Biochemist: A loop tyrosine, set between a glutamate and a threonine, marks this site on MKRN2 opposite strand protein from Coccinellidae. The binder is a nanobody, numbered sequentially along its chain.

The target sequence is: MNTPIICFEHCGSKIFCSDIPEHCPACREALLVSGSQILPFRLPYPFVKADQHPCSIVMKPTVGTFLDDYKNDDDLHIGVTDSKGSICEYDSNGLQMGRTEEWEQAVLIYKMSEPWMDHWDVVLQEIQEDPLYTSERYDEYTFNCYTFVLEFLKRLKCEELNDYLGNKEKFCEKFVLGKSKMSGFYINVYRKVRNYEYFFERS

The starting nanobody is: EVQLVESGGGLVQAGGSLGLSCSASGLTISSYTMGWYRQAPGKQREFVARIDSRGTTKYADTVKGRFTISRDNAKNTVYLQMNSLKPEDTAVYYCSSAKFLFLLYWGQGTLVTVSS

Co-folded model of the target and the binder:
Amino acid sequence: MNTPIICFEHCGSKIFCSDIPEHCPACREALLVSGSQILPFRLPYPFVKADQHPCSIVMKPTVGTFLDDYKNDDDLHIGVTDSKGSICEYDSNGLQMGRTEEWEQAVLIYKMSEPWMDHWDVVLQEIQEDPLYTSERYDEYTFNCYTFVLEFLKRLKCEELNDYLGNKEKFCEKFVLGKSKMSGFYINVYRKVRNYEYFFERS
Amino acid sequence: EVQLVESGGGLVQAGGSLGLSCSASGLTISSYTMGWYRQAPGKQREFVARIDSRGTTKYADTVKGRFTISRDNAKNTVYLQMNSLKPEDTAVYYCSSAKFLFLLYWGQGTLVTVSS
């Protein structure tokens, strides 16, 4: 179970740690003796359990987990949750359903604002019955998880996504790239605190 | 506008060598996975090689040991060195760019013909 990351300001620096230290890592003053008012807060955790987010598009590293394994520009895999939070995804083994354990550290990249859950589930079931999404047809770059998810979203006929579904570049920039960069900050801090007990940067 | 432009294709004898290059404009390849695919007449387009932003490479089994992909980020160019060519390597070769397994751009292709 991962320890939360605590953040506070002292001596003009932001300090990140798992436990509040006796001495400030930046200026080395005792935190109680300096009379400092440290107002620690938990750094917001960016990852979710996909099964708690129905009618959503979720993202994980293709290999490993975000916290332990992901490096910038590594491959990212996406999937669709149904109205009950069960995950549907397409990979080199074909369509997969219900692999909840592999999605316990995911990023939510899209959640429909006002989902019509019956319609979402019907469209998702219909595309799963499409004979195209087999392990034989799978191609790492030309017919993959993104191919499946974008086609599902097109079949939903959701107006709020119209500008992104005809342009793979816009979809990637809006929903994948931005979310991967936001998560990258947390991952970087997490690893530094794990390895060095503290991380700080001047404010 | 993004453009990937292949060059270096041509006719070569079996057992020979040929070098392909792919110049990119409208994007900076340093943060992209760059790759090569090929399509023989009457066949589906198939993966040949890729090189990610860290320089890690992957090859199709049919070309492993004979082909080498490389990148020159300063020249915004990707290369495919093809050695020990076989007639089965005859195809149109396409340059590609991808990010997060999201294949974004293709070149127009360059024809490689390997004669017996």

Structural biologist: All the structures and binding changes here are computed, not measured in the lab.

Biochemist: What does F102H do in the binder's CDR3?

Structural biologist: Predicted affinity falls. Histidine offers a more polar ring than phenylalanine, but neither design is placed reliably on the target, so contacts cannot explain the loss.

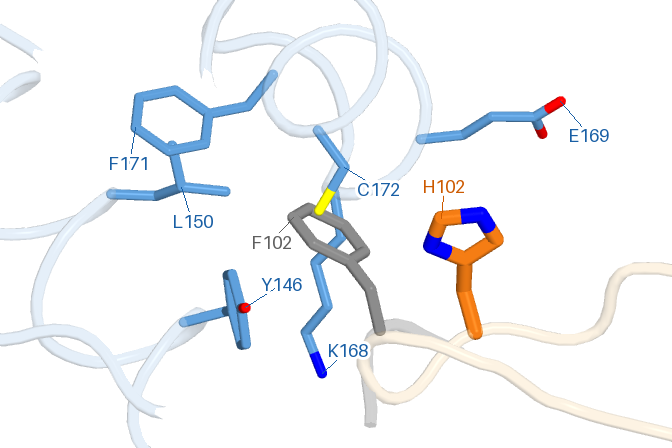
F102H is shown with the old side chain gray, the new one orange, and target residues including Y146, F171 and C172 blue. Each close-up shows one of several predicted models, with close polar atoms joined by dashes; the description keeps to bonds found in a majority of the models.

Biochemist: And Y105F, further along that loop?

Structural biologist: It underperforms the starting design in silico. Only a hydroxyl is removed, and with both poses uncertain, its role is unclear.

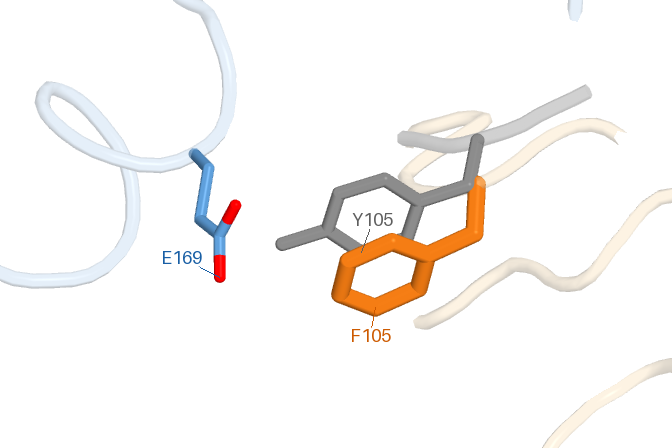
Y105F is shown with target E169.

Biochemist: What about L104D, next door?

Structural biologist: Predicted binding is reduced. A hydrophobic side chain becomes a short acidic one, again with no trustworthy pose to interpret. The starting design remains the current lead.

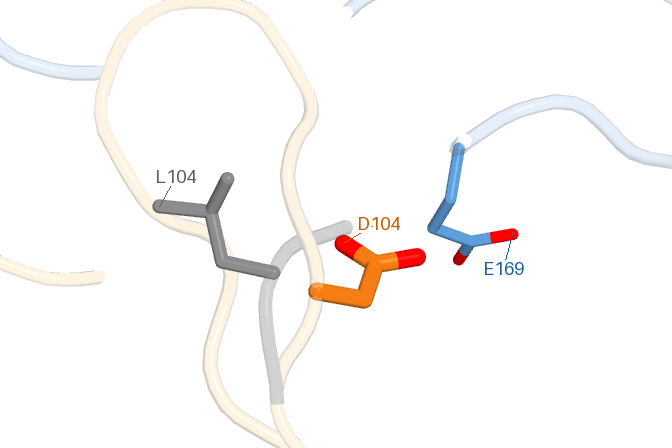
L104D is shown with target E169, the old binder laid onto the new pose.

Biochemist: How does S53V in CDR2 fare?

Structural biologist: Predicted affinity rises sharply, and this mutant becomes the current lead. The nanobody now takes a well-defined position, with its V53 against target D73. Valine's branched, nonpolar side chain may fit there better than serine or steady CDR2, though that contact alone hardly explains so large a gain.

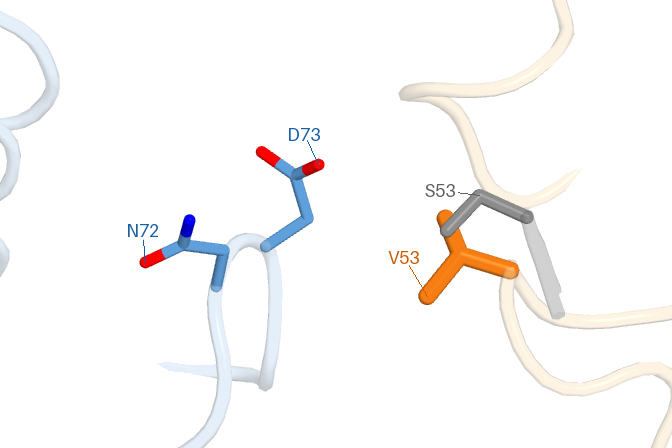
S53V is shown with target N72 and D73.

Biochemist: With that carried forward, what does F100V do in CDR3?

Structural biologist: Predicted binding is weaker. The binder's F100 sits against target D73, L76, C172, V176 and L177, a largely hydrophobic pocket, and its backbone hydrogen-bonds to target Y146. Valine keeps that bond but loses D73 and C172, while binder L104 leaves target K168. Valine is probably too short to fill the space.

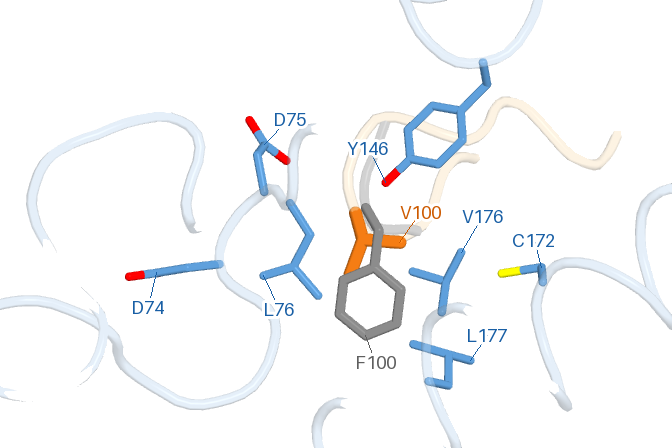
F100V is shown with target residues including L76, C172, V176 and L177.

Biochemist: And F102K?

Structural biologist: It is expected to hurt badly. The binder's F102 lies among target Y146, L150, K168, F171 and C172, whereas the lysine mutant has no dependable pose. A positive charge likely suits this mostly nonpolar patch poorly, especially beside K168.

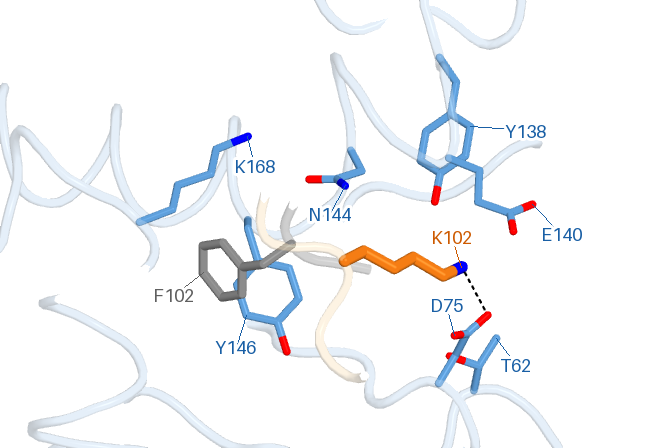
F102K is shown with target residues including D75, E140, Y146 and K168.

Biochemist: What happens with Y105K?

Structural biologist: Predicted affinity falls. The tyrosine touches and hydrogen-bonds to target E169, and lysine forms a salt bridge there instead. But the pose shifts: binder Y37 gains target D139 and T142, and binder W106 also reaches T142, while CDR2's V53 and R54 lose their contacts with target N72, D73 and D74. The new interactions apparently fail to repay that loss.

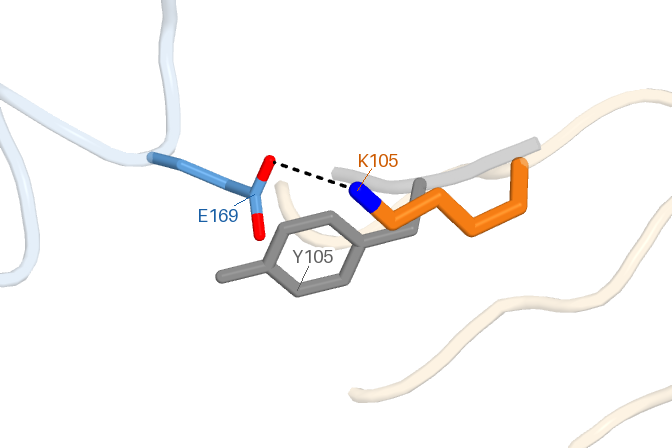
Y105K is shown with target E169.

Biochemist: How about S31R, in CDR1?

Structural biologist: Predicted binding is greatly reduced. Serine only grazes target D73, and with arginine the nanobody's placement becomes uncertain. The long side chain may lack room despite the nearby acid, but the contacts do not establish that.

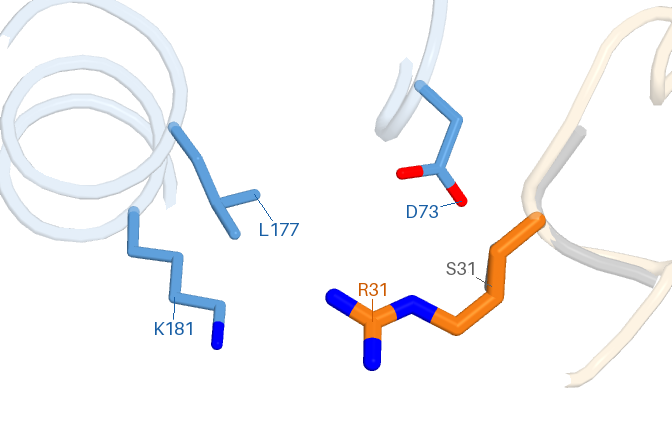
S31R is laid onto the earlier design's pose, with target D73, L177 and K181.

Biochemist: What does L101R do in CDR3?

Structural biologist: Predicted binding is improved, making this the current lead. Leucine rests against target D75, E140, Y141 and Y146. Arginine gives up Y146, keeps the others and the backbone hydrogen bond to target N144, and adds a salt bridge to D75. Its long stem and charged tip plausibly suit these acidic loops. Elsewhere, binder Y37 meets target T142 and binder L104 meets target E169, while binder Y105 loses its hydrogen bond to E169.

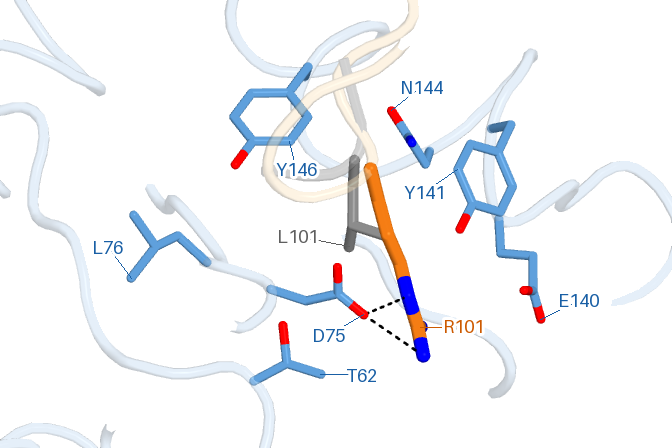
L101R is shown with target residues including D75, E140, Y141 and N144.

Biochemist: And K99N, in the same loop?

Structural biologist: Predicted affinity falls steeply. The binder's K99 forms a salt bridge with target D73, and the mutant finds no convincing pose. Asparagine is shorter and neutral, which suggests the charge pair helps anchor CDR3.

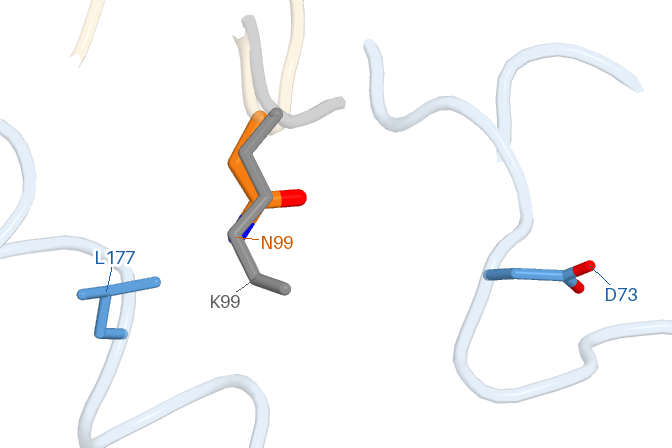
K99N is shown with target D73 and L177.

Biochemist: What comes of L104R?

Structural biologist: It underperforms by a wide margin in silico. Leucine lies along a target helix at K168, E169 and C172; with arginine, no reliable arrangement emerges. E169 could offer a charge partner, but losing nonpolar packing and approaching K168 may matter more.

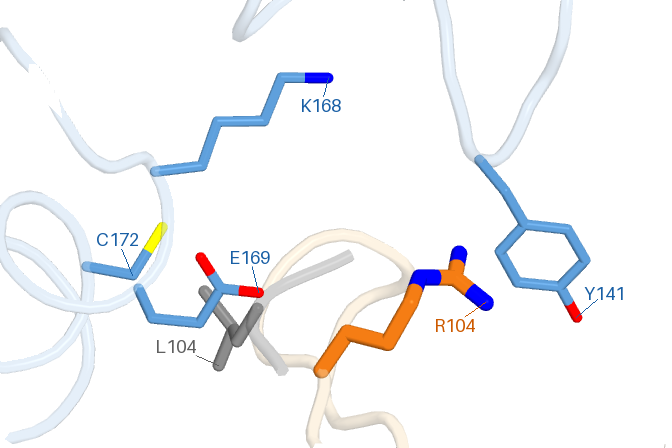
L104R is shown with target Y141, K168, E169 and C172.

Biochemist: How does F100M compare with the current lead?

Structural biologist: Predicted binding is much weaker. Methionine retains only target D73, losing the hydrophobic pocket and the backbone bond to target Y146. Binder Y37 and R50 pick up target D139, but binder R54 loses target D74, and binder F102 loses target L150 and F171. A flexible hydrophobic chain seems a poor replacement for the rigid ring.

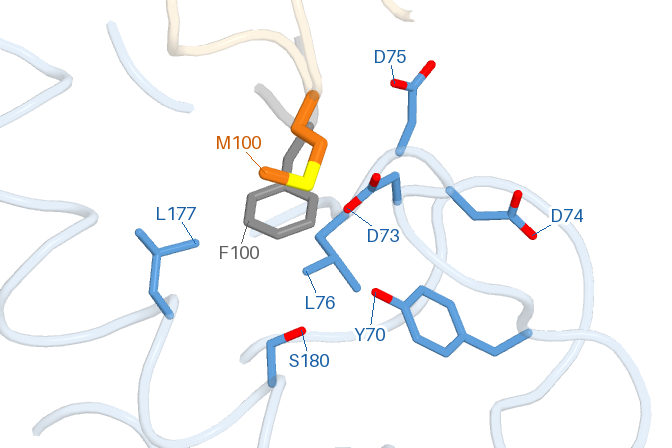
F100M is shown with target residues including D73, L76 and L177.

Biochemist: And F102L?

Structural biologist: It outperforms the current lead in silico and takes its place. Leucine keeps target Y146 and C172 while letting go of L150, K168 and F171, and binder L103 gains target T142. Perhaps the smaller side chain lets the loop settle while staying nonpolar, unlike histidine or lysine. Its own contacts do not explain the gain.

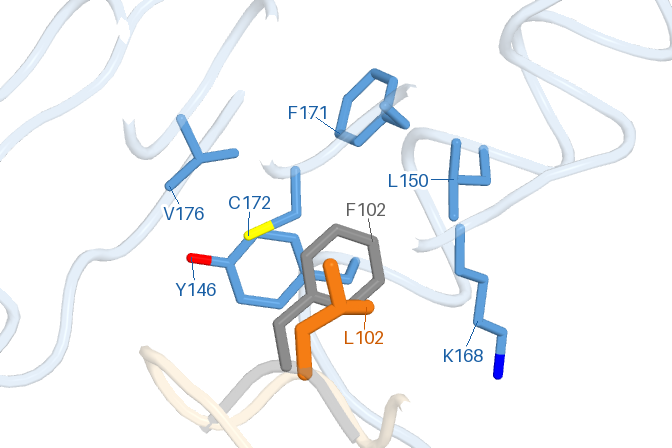
F102L is shown with target residues including Y146, L150, F171 and C172.

Biochemist: What about L104I?

Structural biologist: Predicted binding is essentially unchanged, so the current lead keeps leucine. Both isomers touch target C172, and isoleucine trades target K168 for E169. This surface appears to tolerate a different shape of similar size and chemistry.

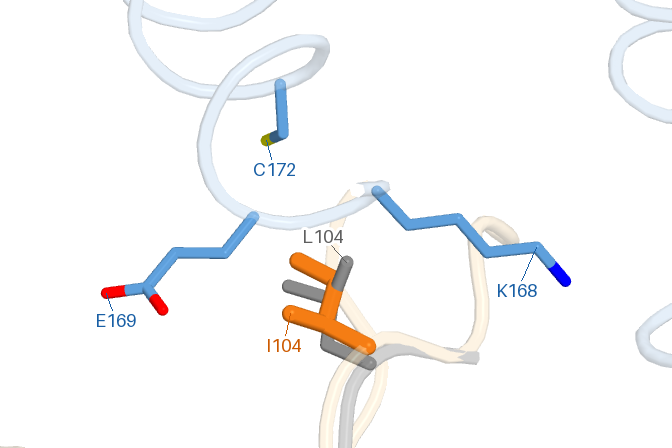
L104I is shown with target K168, E169 and C172.

Biochemist: What does F100V do now that the binder carries R101 and L102?

Structural biologist: Predicted affinity falls here too. Valine holds target L76 and V176 and the backbone bond to Y146, but loses D73, C172 and L177. Binder K99 now touches L177, apparently without making up for the missing ring.

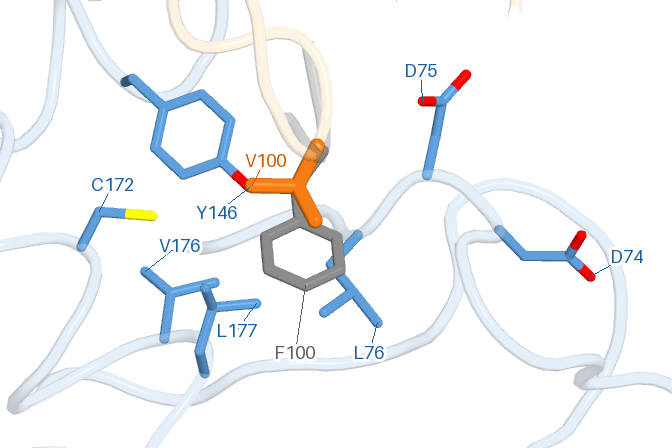
F100V is shown with target residues including L76, Y146, V176 and L177.

Biochemist: And L104G?

Structural biologist: This substitution is expected to hurt considerably. Leucine's contacts with target K168 and C172 vanish, and glycine makes no lasting replacement. Binder Y37 and L103 lose target T142, and L103 also loses Y141. Binder S31 and R54 gain hydrogen bonds, but R54 comes near the like charge of target K71. Removing the side chain probably costs packing and loosens CDR3.

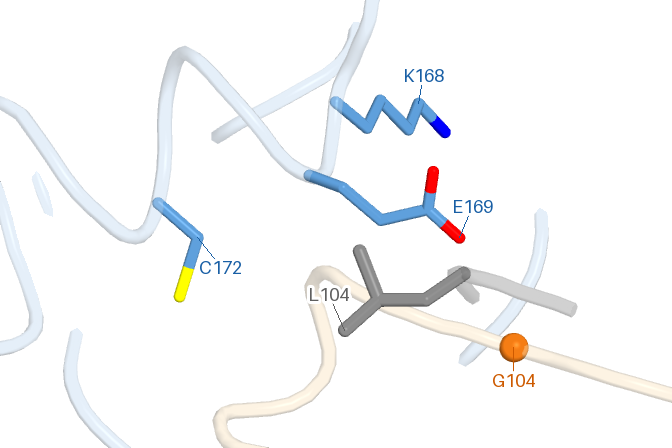
L104G is shown with target K168, E169 and C172.

Biochemist: How does F100W fare?

Structural biologist: Predicted binding is sharply reduced. Tryptophan still reaches target L76, C172, V176 and L177, but loses D73 and the backbone bond to Y146, while binder L102 comes off C172. The larger ring may push the loop out of position.

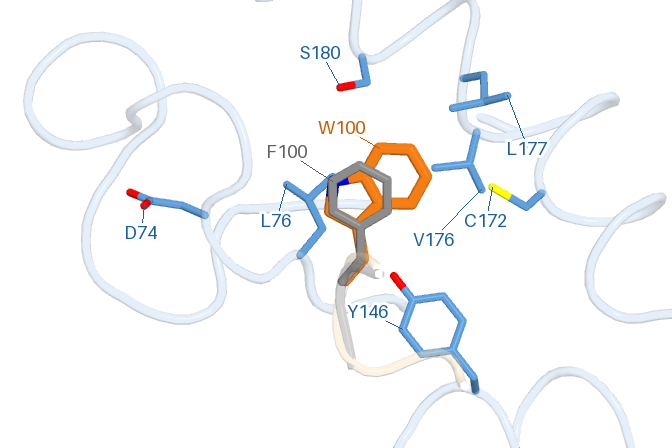
F100W is shown with target residues including L76, Y146, C172 and V176.

Biochemist: Which design comes out best overall?

Structural biologist: The one carrying S53V, L101R and F102L, with a confidently modelled interface and far stronger predicted binding than the start.

Its sequence is: EVQLVESGGGLVQAGGSLGLSCSASGLTISSYTMGWYRQAPGKQREFVARIDVRGTTKYADTVKGRFTISRDNAKNTVYLQMNSLKPEDTAVYYCSSAKFRLLLYWGQGTLVTVSS

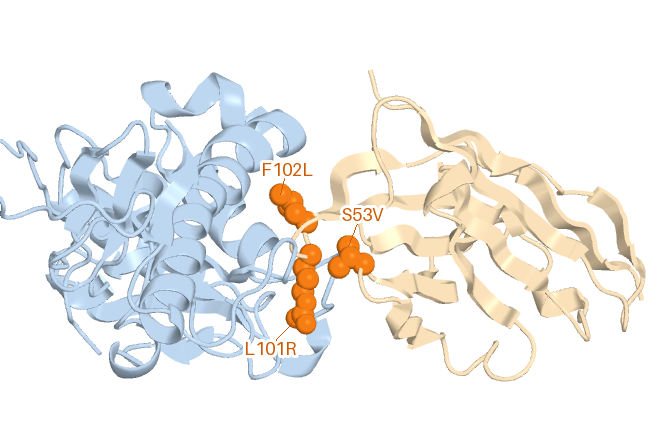
The final complex shows the target in pale blue and the binder in pale orange, with S53V, L101R and F102L as orange spheres.

Biochemist: So what does this target want from a binder?

Structural biologist: The predictions favor a hydrophobic CDR3 core bordered by positive charges. Binder position 100 does best with phenylalanine, against target L76, C172, V176 and L177. Binder position 102 favors leucine, and 104 accepts leucine or isoleucine, both positions facing target C172.

Around that core, binder K99, R54, R101 and R50 pair with target D73, D74, D75 and E140 respectively, and valine is preferred to serine at binder position 53. The target's loop tyrosine, Y141, is surrounded by binder T33, R50, A98, R101 and L103, though of those only position 101 is probed by substitution. Tyrosine remains the choice at binder position 105, beside target E169.

The predictions disfavor smaller, more flexible or bulkier replacements for binder F100, polar or charged residues at 102 and 104, glycine at 104, and asparagine at 99. Added positive charge is expected to help at 101, where it meets an acid and preserves most of the packing, but to hurt at 31 and 105, even with an acid nearby.